# Substitutions in a nanobody modelled against a PTS sugar transporter subunit IIA

The target is subunit IIA of a PTS sugar transporter from Verrucomicrobiota, or possibly one domain of it. Its site combines helices and loops that present leucine, histidine and arginine side chains. The binder is a nanobody (VHH), and each chain is numbered sequentially, without an antibody scheme. All structures and binding outcomes here come from computation, not from experiment.

Target sequence: MVESNRSLQLHLLLSRSTIVLSLQARTRDEVLRELAARVPGLEGRPERLEELVEALRDREELHSTGIGEGVALPHARQPLPHLSDRPVLVFGRHPGGVAFRAVDGRPVRLFFLMLAPDLTVHLAMLARISRLLRQVALREALMTAATPEAVIELLREAEARLDQGR

Starting nanobody: QVQLVESGGGLVQAGGSLRLSCAASGYSVSRYNMGWFRQAPGKEREGVAAMMVFGSYTLYADSVKGRFTISRDKGKNTVYLQMDSLKPEDTATYYCAAARPRHVAVEFDHWGQGTQVTVSS

A model of the two together, with the target as the first chain:
Amino acid sequence: MVESNRSLQLHLLLSRSTIVLSLQARTRDEVLRELAARVPGLEGRPERLEELVEALRDREELHSTGIGEGVALPHARQPLPHLSDRPVLVFGRHPGGVAFRAVDGRPVRLFFLMLAPDLTVHLAMLARISRLLRQVALREALMTAATPEAVIELLREAEARLDQGR
Amino acid sequence: QVQLVESGGGLVQAGGSLRLSCAASGYSVSRYNMGWFRQAPGKEREGVAAMMVFGSYTLYADSVKGRFTISRDKGKNTVYLQMDSLKPEDTATYYCAAARPRHVAVEFDHWGQGTQVTVSS
């Protein structure tokens, strides 16, 4: 396998503006909208926001992105380069949980919205975040992180462990 | 043990067609996310097409949309990439890959040896 020089570092995609520690949404569609509103470049552009929300809804209707253990990975069926020419990650936490039709029937409390500019990045992001979120300790720490900076550091540490094969 | 063997590559003139096959053993193609990737000399490997188990949908790179079609045949345990209207830019080694489905996870950890496609102008 050819080693890639284009390693994604998901923690580098997060900032205070793409982290929502307390989602206010009460339904799946409201969660999708609240998360989508944090994608850079969509502030004050309701037509682009609506396009993204519809793409996210279309994908959820095929098969929920709720992967169990309180986690969902909202994304579009395909890359949307006209909405962003670079990878985007938005983290959201909902303390009460939201019904999301997750595979294990449990409410979802941790959300990672993903947007990619091309197919290669799209597949790589799905692979990487899914591997990270298999870590029970990371999921638990994300539930109690007090600041956006703590969220970023948790992902940085988890990515460092992943890259070292631990 | 999962094994993937590609075939169907070759030399073709621009505008022509080829059909790549990926014969799988050790698992059912209907139970894994299946993908086609390609790598041209001096370039990084890139995704071409994928068939996602959960949701039963397909994805294509923008550069091949409308020209390439991924499909599968459960009876032969084989995945195909139909490539129409080929361009010299499609010249590459094409790889079949499989990812164990874990909901939406896409961790391509099984790869074929590759088959060469050369499109002459």
């Amino acid at each position: 396998m050819v080693e890639s020089n284009r390693s994604l570092q998901l923690h580098l995609l997060l900032s205070r503006s793409t982290i929502v520690l307390s989602l206010q949404a009460r339904t799946r569609d409201e969660v999708l909208r609240e998360l989508a509103a944090r994608v850079p470049g969509l502030e004050g552009r309701p037509e682009r926001l609506e396009e993204l929300v519809e793409a996210l809804r279309d994908r959820e209707e095929l098969h929920s992105t709720g992967i169990g253990e309180g986690v969902a990975l909202p994304h579009a069926r395909q890359p949307l380069p006209h909405l962003s020419d670079r990878p985007v990650l938005v983290f959201g936490r909902h303390p009460g949980g939201v019904a999301f039709r997750a595979v294990d029937g449990r409410p979802v409390r941790l959300f990672f919205l993903m947007l990619a500019p091309d197919l290669t990045v799209h597949l790589a992001m799905l692979a990487r975040i899914s591997r990270l979120l298999r870590q029970v300790a990371l999921r638990e720490a994300l539930m109690t992180a007090a600041t956006p900076e703590a969220v970023i550091e948790l992902l940085r540490e988890a990515e460092a462990r992943l890259d070292q094969g631990r | 043990q999962v094994q993937l063997v590609e075939s169907g590559g070759g030399l073709v003139q621009a505008g022509g067609s080829l059909r790549l096959s990926c014969a799988a053993s050790g698992y059912s193609v209907s139970r894994y996310n299946m993908g086609w990737f390609r790598q041209a000399p001096g370039k990084e490997r890139e995704g071409v097409a994928a068939m996602m188990v959960f949701g039963s949908y397909t994805l294509y790179a923008d550069s091949v949309k409308g020209r390439f079609t991924i499909s599968r045949d459960k009876g032969k345990n084989t995945v195909y990439l139909q490539m129409d209207s080929l361009k010299p830019e499609d010249t590459a080694t094409y790889y079949c890959a499989a990812a164990r489905p874990r909901h939406v996870a896409v961790e391509f950890d099984h790869w074929g040896q590759g088959t060469q496609v050369t499109v002459s102008s």

Initially, CDR2 lies against target R59, L62, H63, R77, Q78 and L119. CDR3 spans the target's loop residues from T65 to H75 and its helix from L123 to R134, while framework F37 and G47 meet target L123 and T120. Each mutant is built on and compared with the template, the best design so far.

## R102→Y, H103→F and E107→L

In CDR3, R102 sits against the like-charged target R134, H103 touches target I67 and V103, and E107 forms salt bridges with target R131 and R134. Replacing all three has a negative predicted effect. Y102 and L107 still touch the arginines, but the salt bridges are gone and F103 only grazes I67. Lost charge pairing may contribute, although no substitution is isolated.

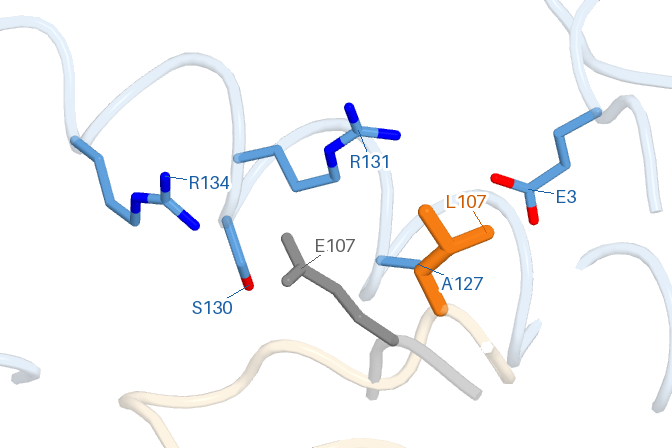
E107→L, with the old side chain gray, the new one orange, and target residues including R131 and R134 blue. These views use one predicted model apiece and draw its polar contacts as dashes; only those that persist from model to model count as bonds in the text.

## G55→L

G55 in CDR2 makes only glancing contact with target L62 and H63. With leucine here, the modelled interface deteriorates sharply. L55 reaches H63, but binder Y57 loses its hydrogen bond and packing with target R59, and binder L59 leaves target R77. In this loop context, the added side chain appears to displace its neighbours.

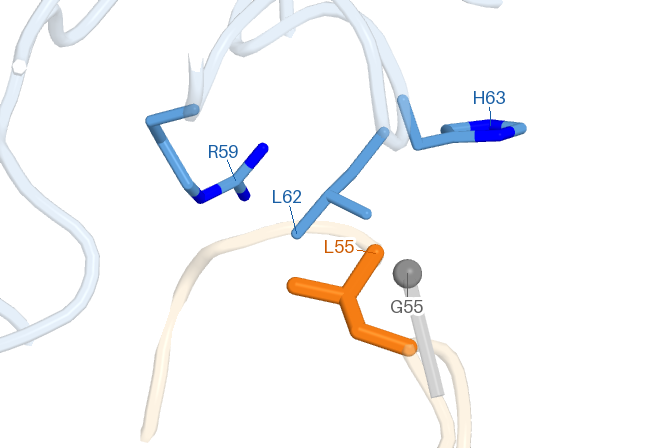
G55→L beside target R59, L62 and H63.

## G55→S, R102→Y and H103→M

G55 skims target L62 and H63, R102 meets target R134, and H103 rests on target I67 and V103. This mutant comes out behind in the prediction. S55 contacts L62, but both new CDR3 residues hardly reach the target, and binder Y57 again separates from target R59. Either loop could be responsible.

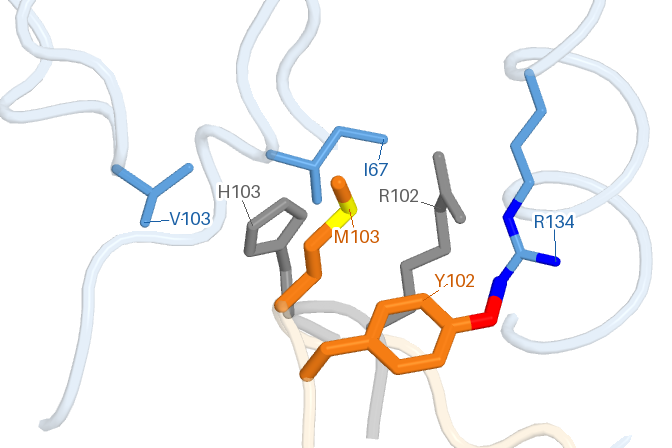
H103→M and R102→Y with target I67, V103 and R134.

## G55→H, Y57→F and V104→F

G55 lies near target H63, Y57 in CDR2 hydrogen-bonds to target R59, and V104 in CDR3 nestles among target T65, L73 and H75. The combination is computed to be strongly unfavorable. No reliable bound arrangement emerges, so crowding by the new rings at 55 and 104 is only a conjecture.

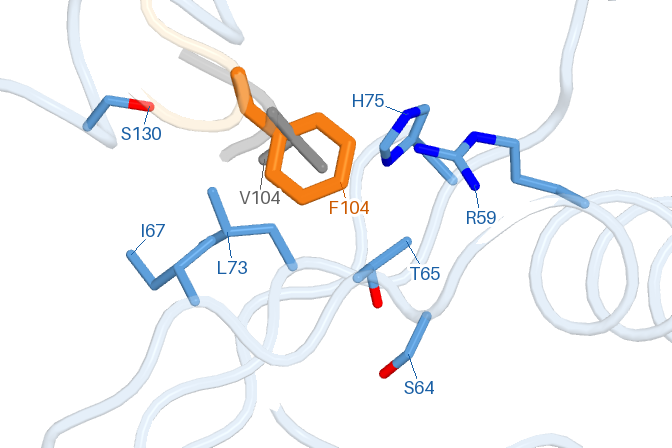
V104→F among target T65, I67, L73 and H75.

## Y57→F, H103→V and V104→M

Y57 contacts target R59, L62 and R77, while H103 and V104 cover the target loops around I67 and L73. These substitutions are expected to reduce affinity. F57 retains the packing but lacks the hydroxyl for the hydrogen bond. The new valine keeps the histidine's partners, and M104 exchanges target L73 for I67. The missing bond and the altered fit at 104 are both plausible causes.

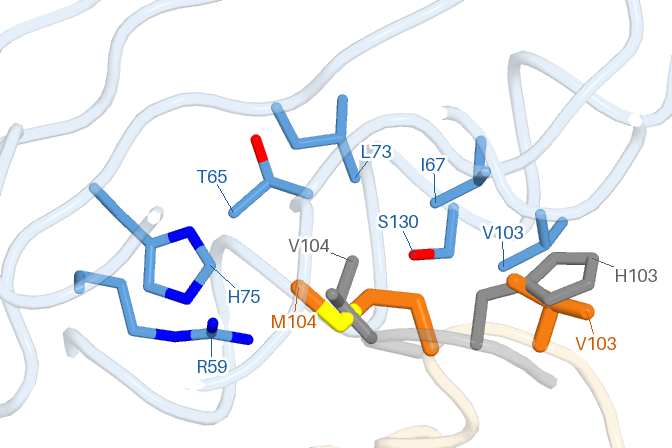
V104→M and H103→V with target T65, I67, L73, H75 and V103.

## R31→N, S56→G and R100→P

R31 in CDR1, S56 in CDR2 and R100 in CDR3 have no persistent target contact. The modelled interface improves, and this mutant becomes the template. The new residues also lack steady contacts, so direct interactions do not explain the gain. Glycine and proline may favor suitable loop shapes, and removing two arginines may ease repulsion from an arginine-rich site.

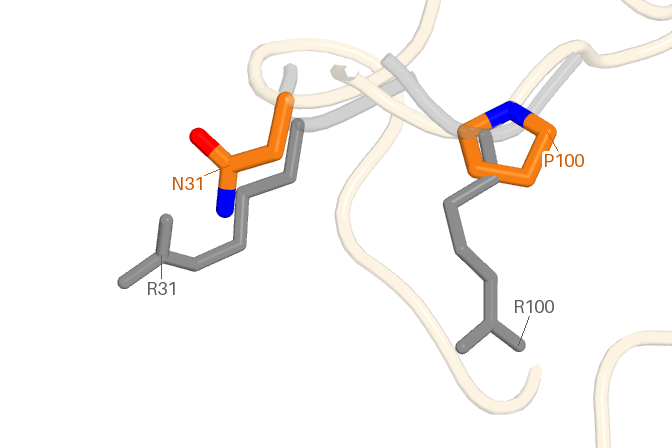
R31→N and R100→P, with no target residue near enough to draw.

## M52→L, F54→G and E107→D

In CDR2, M52 has no stable target partner and F54 lies on target H63. E107 touches target A127 and R131 and, in this template, pairs with R134. The predicted effect is strongly negative. L52 remains uninvolved, G54 scarcely meets the target, and D107 pairs with R131 instead. Lost ring packing or the shorter acid's reach could account for the decline.

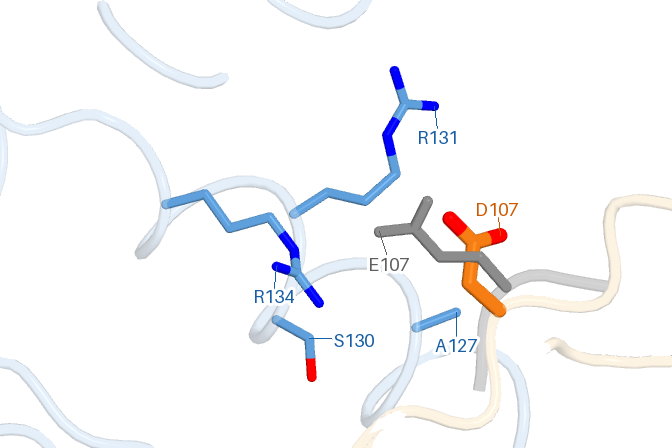
E107→D facing target A127, S130, R131 and R134.

## V106→L

V106 in CDR3 sits against target L123 and L126. Leucine comes out behind in the prediction. It touches the same two residues, so the contacts offer no explanation; its shape may suit this surface or the loop backbone less well.

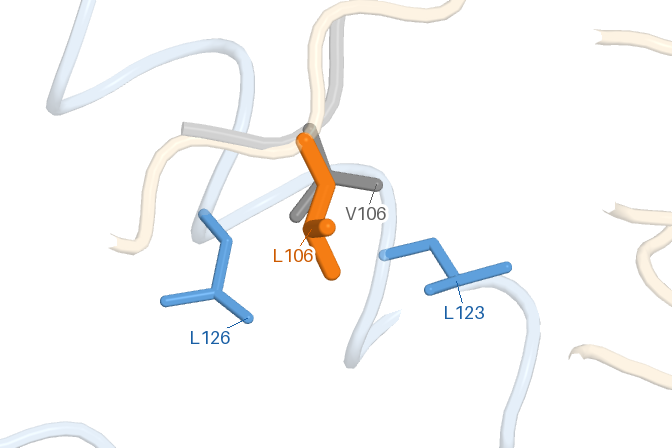
V106→L against target L123 and L126.

## A50→G

A50 in CDR2 only brushes target L123. Removing its methyl group is computed to be highly unfavorable, and the nanobody can no longer be placed with confidence. Alanine may support the binding surface in a way that the more flexible glycine cannot.

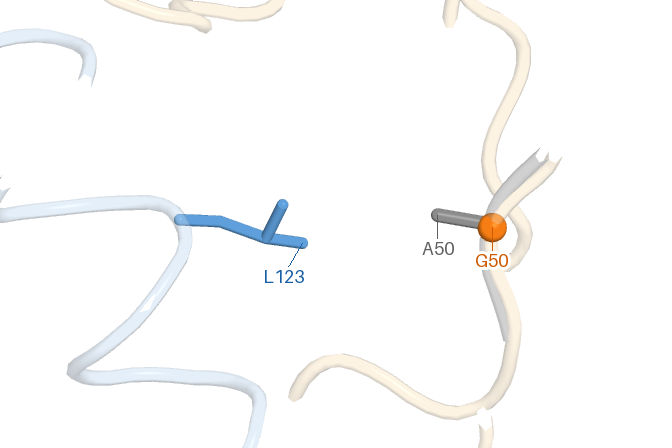
A50→G near target L123, with the mutant superimposed on the template's pose.

## L59→K

Binder L59 in CDR2 contacts target R77, Q78 and L119. Lysine is expected to reduce affinity greatly. K59 keeps L119 and hydrogen-bonds to target H122 but gives up the other two, and binder V104 loses target H75. New hydrogen bonds elsewhere, to target Q78 and H63, do not compensate, perhaps because a positive charge is costly near L119 and R77.

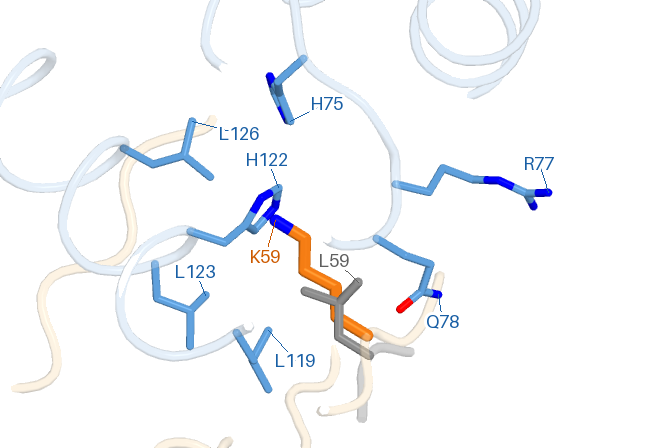
L59→K with target R77, Q78, L119 and H122.

## A50→Y, Y57→Q, L59→F and V106→I

A50 and V106 lie by target L123, Y57 bonds to target R59, and binder L59 rests on target Q78 and L119. The mutant falls far behind in the prediction and yields no dependable complex. Added bulk at 50 and 59 or loss of the tyrosine ring might be responsible, but the effects cannot be separated.

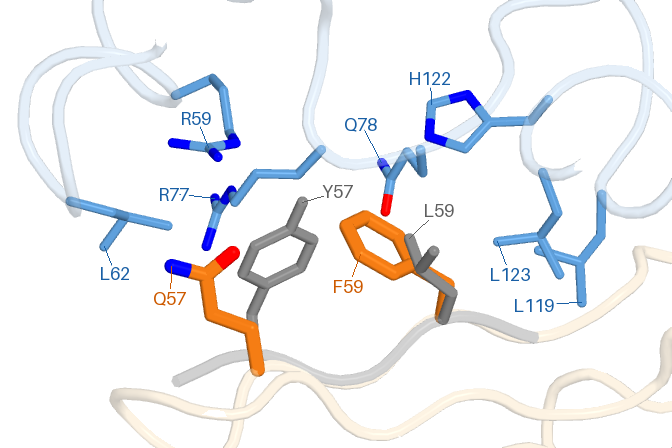
L59→F and Y57→Q overlaid on the template's pose, near target R59, L62, R77, Q78 and L119.

## S28→T, F54→R, G55→L and V106→F

S28 in CDR1 has no lasting contact, F54 rests on target H63, G55 skims target L62 and H63, and V106 meets target L123 and L126. The predicted effect is positive, and all four substitutions enter the template. L55 now packs against L62 and H63 as R54 largely withdraws, F106 covers L123 and L126, and T28 stays uninvolved. The backbone of binder H103 gains a hydrogen bond to target R59.

G55→L alone is strongly unfavorable in the starting design, so context seems to matter. Replacing F54, or the glycine already acquired at 56, may make room for the leucine.

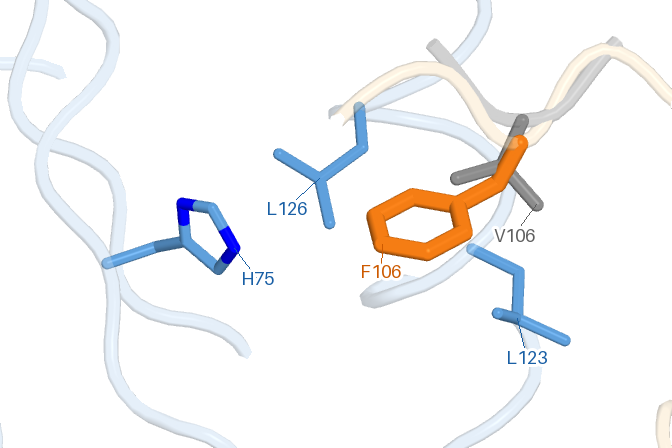
V106→F beside target H75, L123 and L126.

## R102→N

R102 still holds its positive charge close to target R134. Asparagine is expected to enhance affinity and is carried forward. N102 makes no steady target contact, which suggests that the benefit is relief of repulsion.

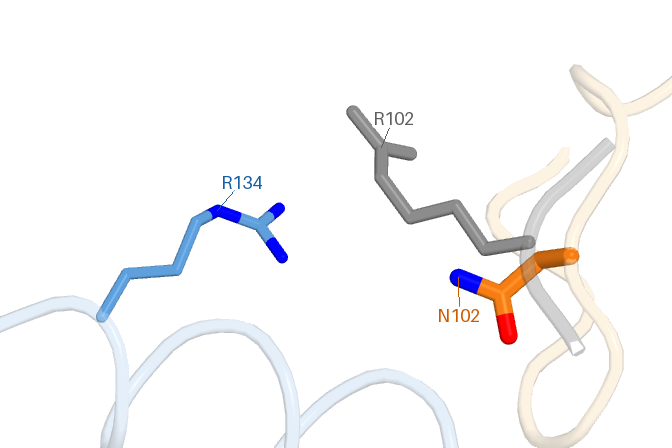
R102→N near target R134.

## L55→G, G56→S, P100→R and F106→V

These substitutions restore starting residues. L55 contacts target L62 and H63, F106 contacts target L123, and G56 and P100 have no regular partners. The modelled interface deteriorates markedly. V106 keeps L123, but G55 hardly reaches H63. Binder A50 and A105 lose their packing on the target helix, and the bond from binder H103 to target R59 disappears. These losses apparently outweigh the gains, which include a salt bridge to target R131.

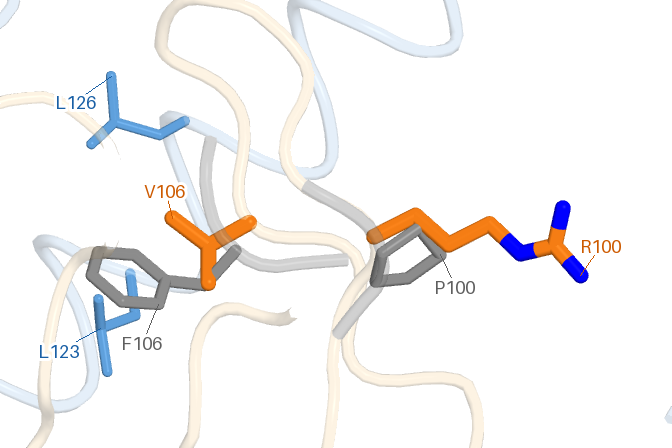
F106→V and P100→R, with target L123 and L126.

## V104→L

V104 now fits among target T65, I67 and L73. Although conservative, the substitution is computed to be very unfavorable. L104 keeps the same partners, while binder A105 loses target L126 and binder F106 and F108 gain helix contacts. The contacts alone do not explain so large a decline; a longer side chain in a tight pocket may shift CDR3.

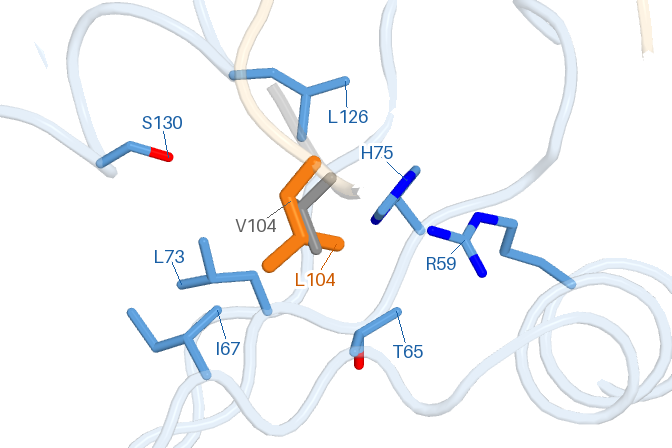
V104→L among target T65, I67, L73 and L126.

## R54→Y, L55→G and E107→D

R54 has no consistent contact, L55 covers target L62 and H63, and E107 lies along target A127 and R131 while pairing with R134. The predicted effect is negative. Y54 reaches H63, but G55 loses the leucine's packing, and D107 makes only a salt bridge to R131. The aromatic ring probably cannot offset those changes.

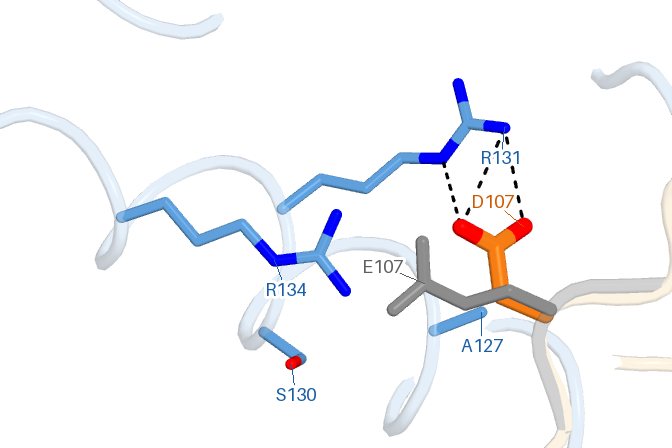
E107→D alongside target A127, S130, R131 and R134.

## The resulting design

The best design carries S28→T, R31→N, F54→R, G55→L, S56→G, R100→P, R102→N and V106→F. It comes out far ahead of the start in the prediction, with a confidently modelled interface.

Final sequence: QVQLVESGGGLVQAGGSLRLSCAASGYTVSNYNMGWFRQAPGKEREGVAAMMVRLGYTLYADSVKGRFTISRDKGKNTVYLQMDSLKPEDTATYYCAAAPPNHVAFEFDHWGQGTQVTVSS

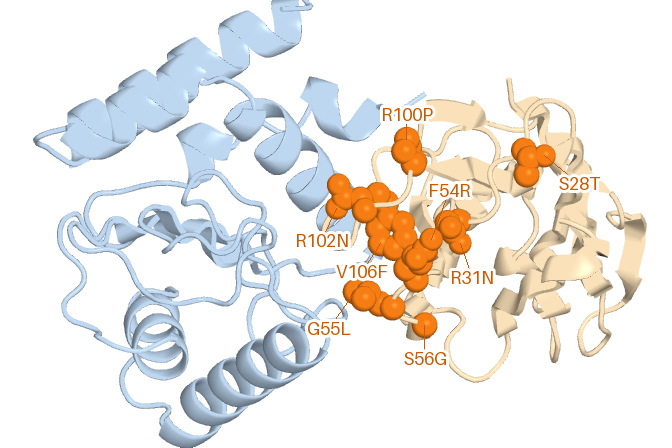
The final complex, with the target pale blue, the binder pale orange and side chains that differ from the start as orange spheres.

## What the predictions favor

In CDR2, the predictions favor alanine at 50 against target L123, tyrosine at 57 to hydrogen-bond with target R59, and leucine at 59 against target Q78 and L119. Leucine at 55 can cover target L62 and H63, but appears in an improved design only alongside neighbouring changes.

In CDR3, they favor histidine at 103 by target H63 and S64, and a compact valine at 104 among target T65, I67 and L73. Position 106 presents a hydrophobic side chain to target L123: phenylalanine is accepted in combination, whereas leucine alone is unfavorable. Glutamate at 107 reaches target R134, although positions 57, 103 and 107 are varied only together with others.

The clearest features to avoid are positive charge at binder 59 or 102, glycine at 50 and extra bulk at 104. Residues outside the contact surface also merit attention, since they can improve the modelled interface, probably through charge and loop shape.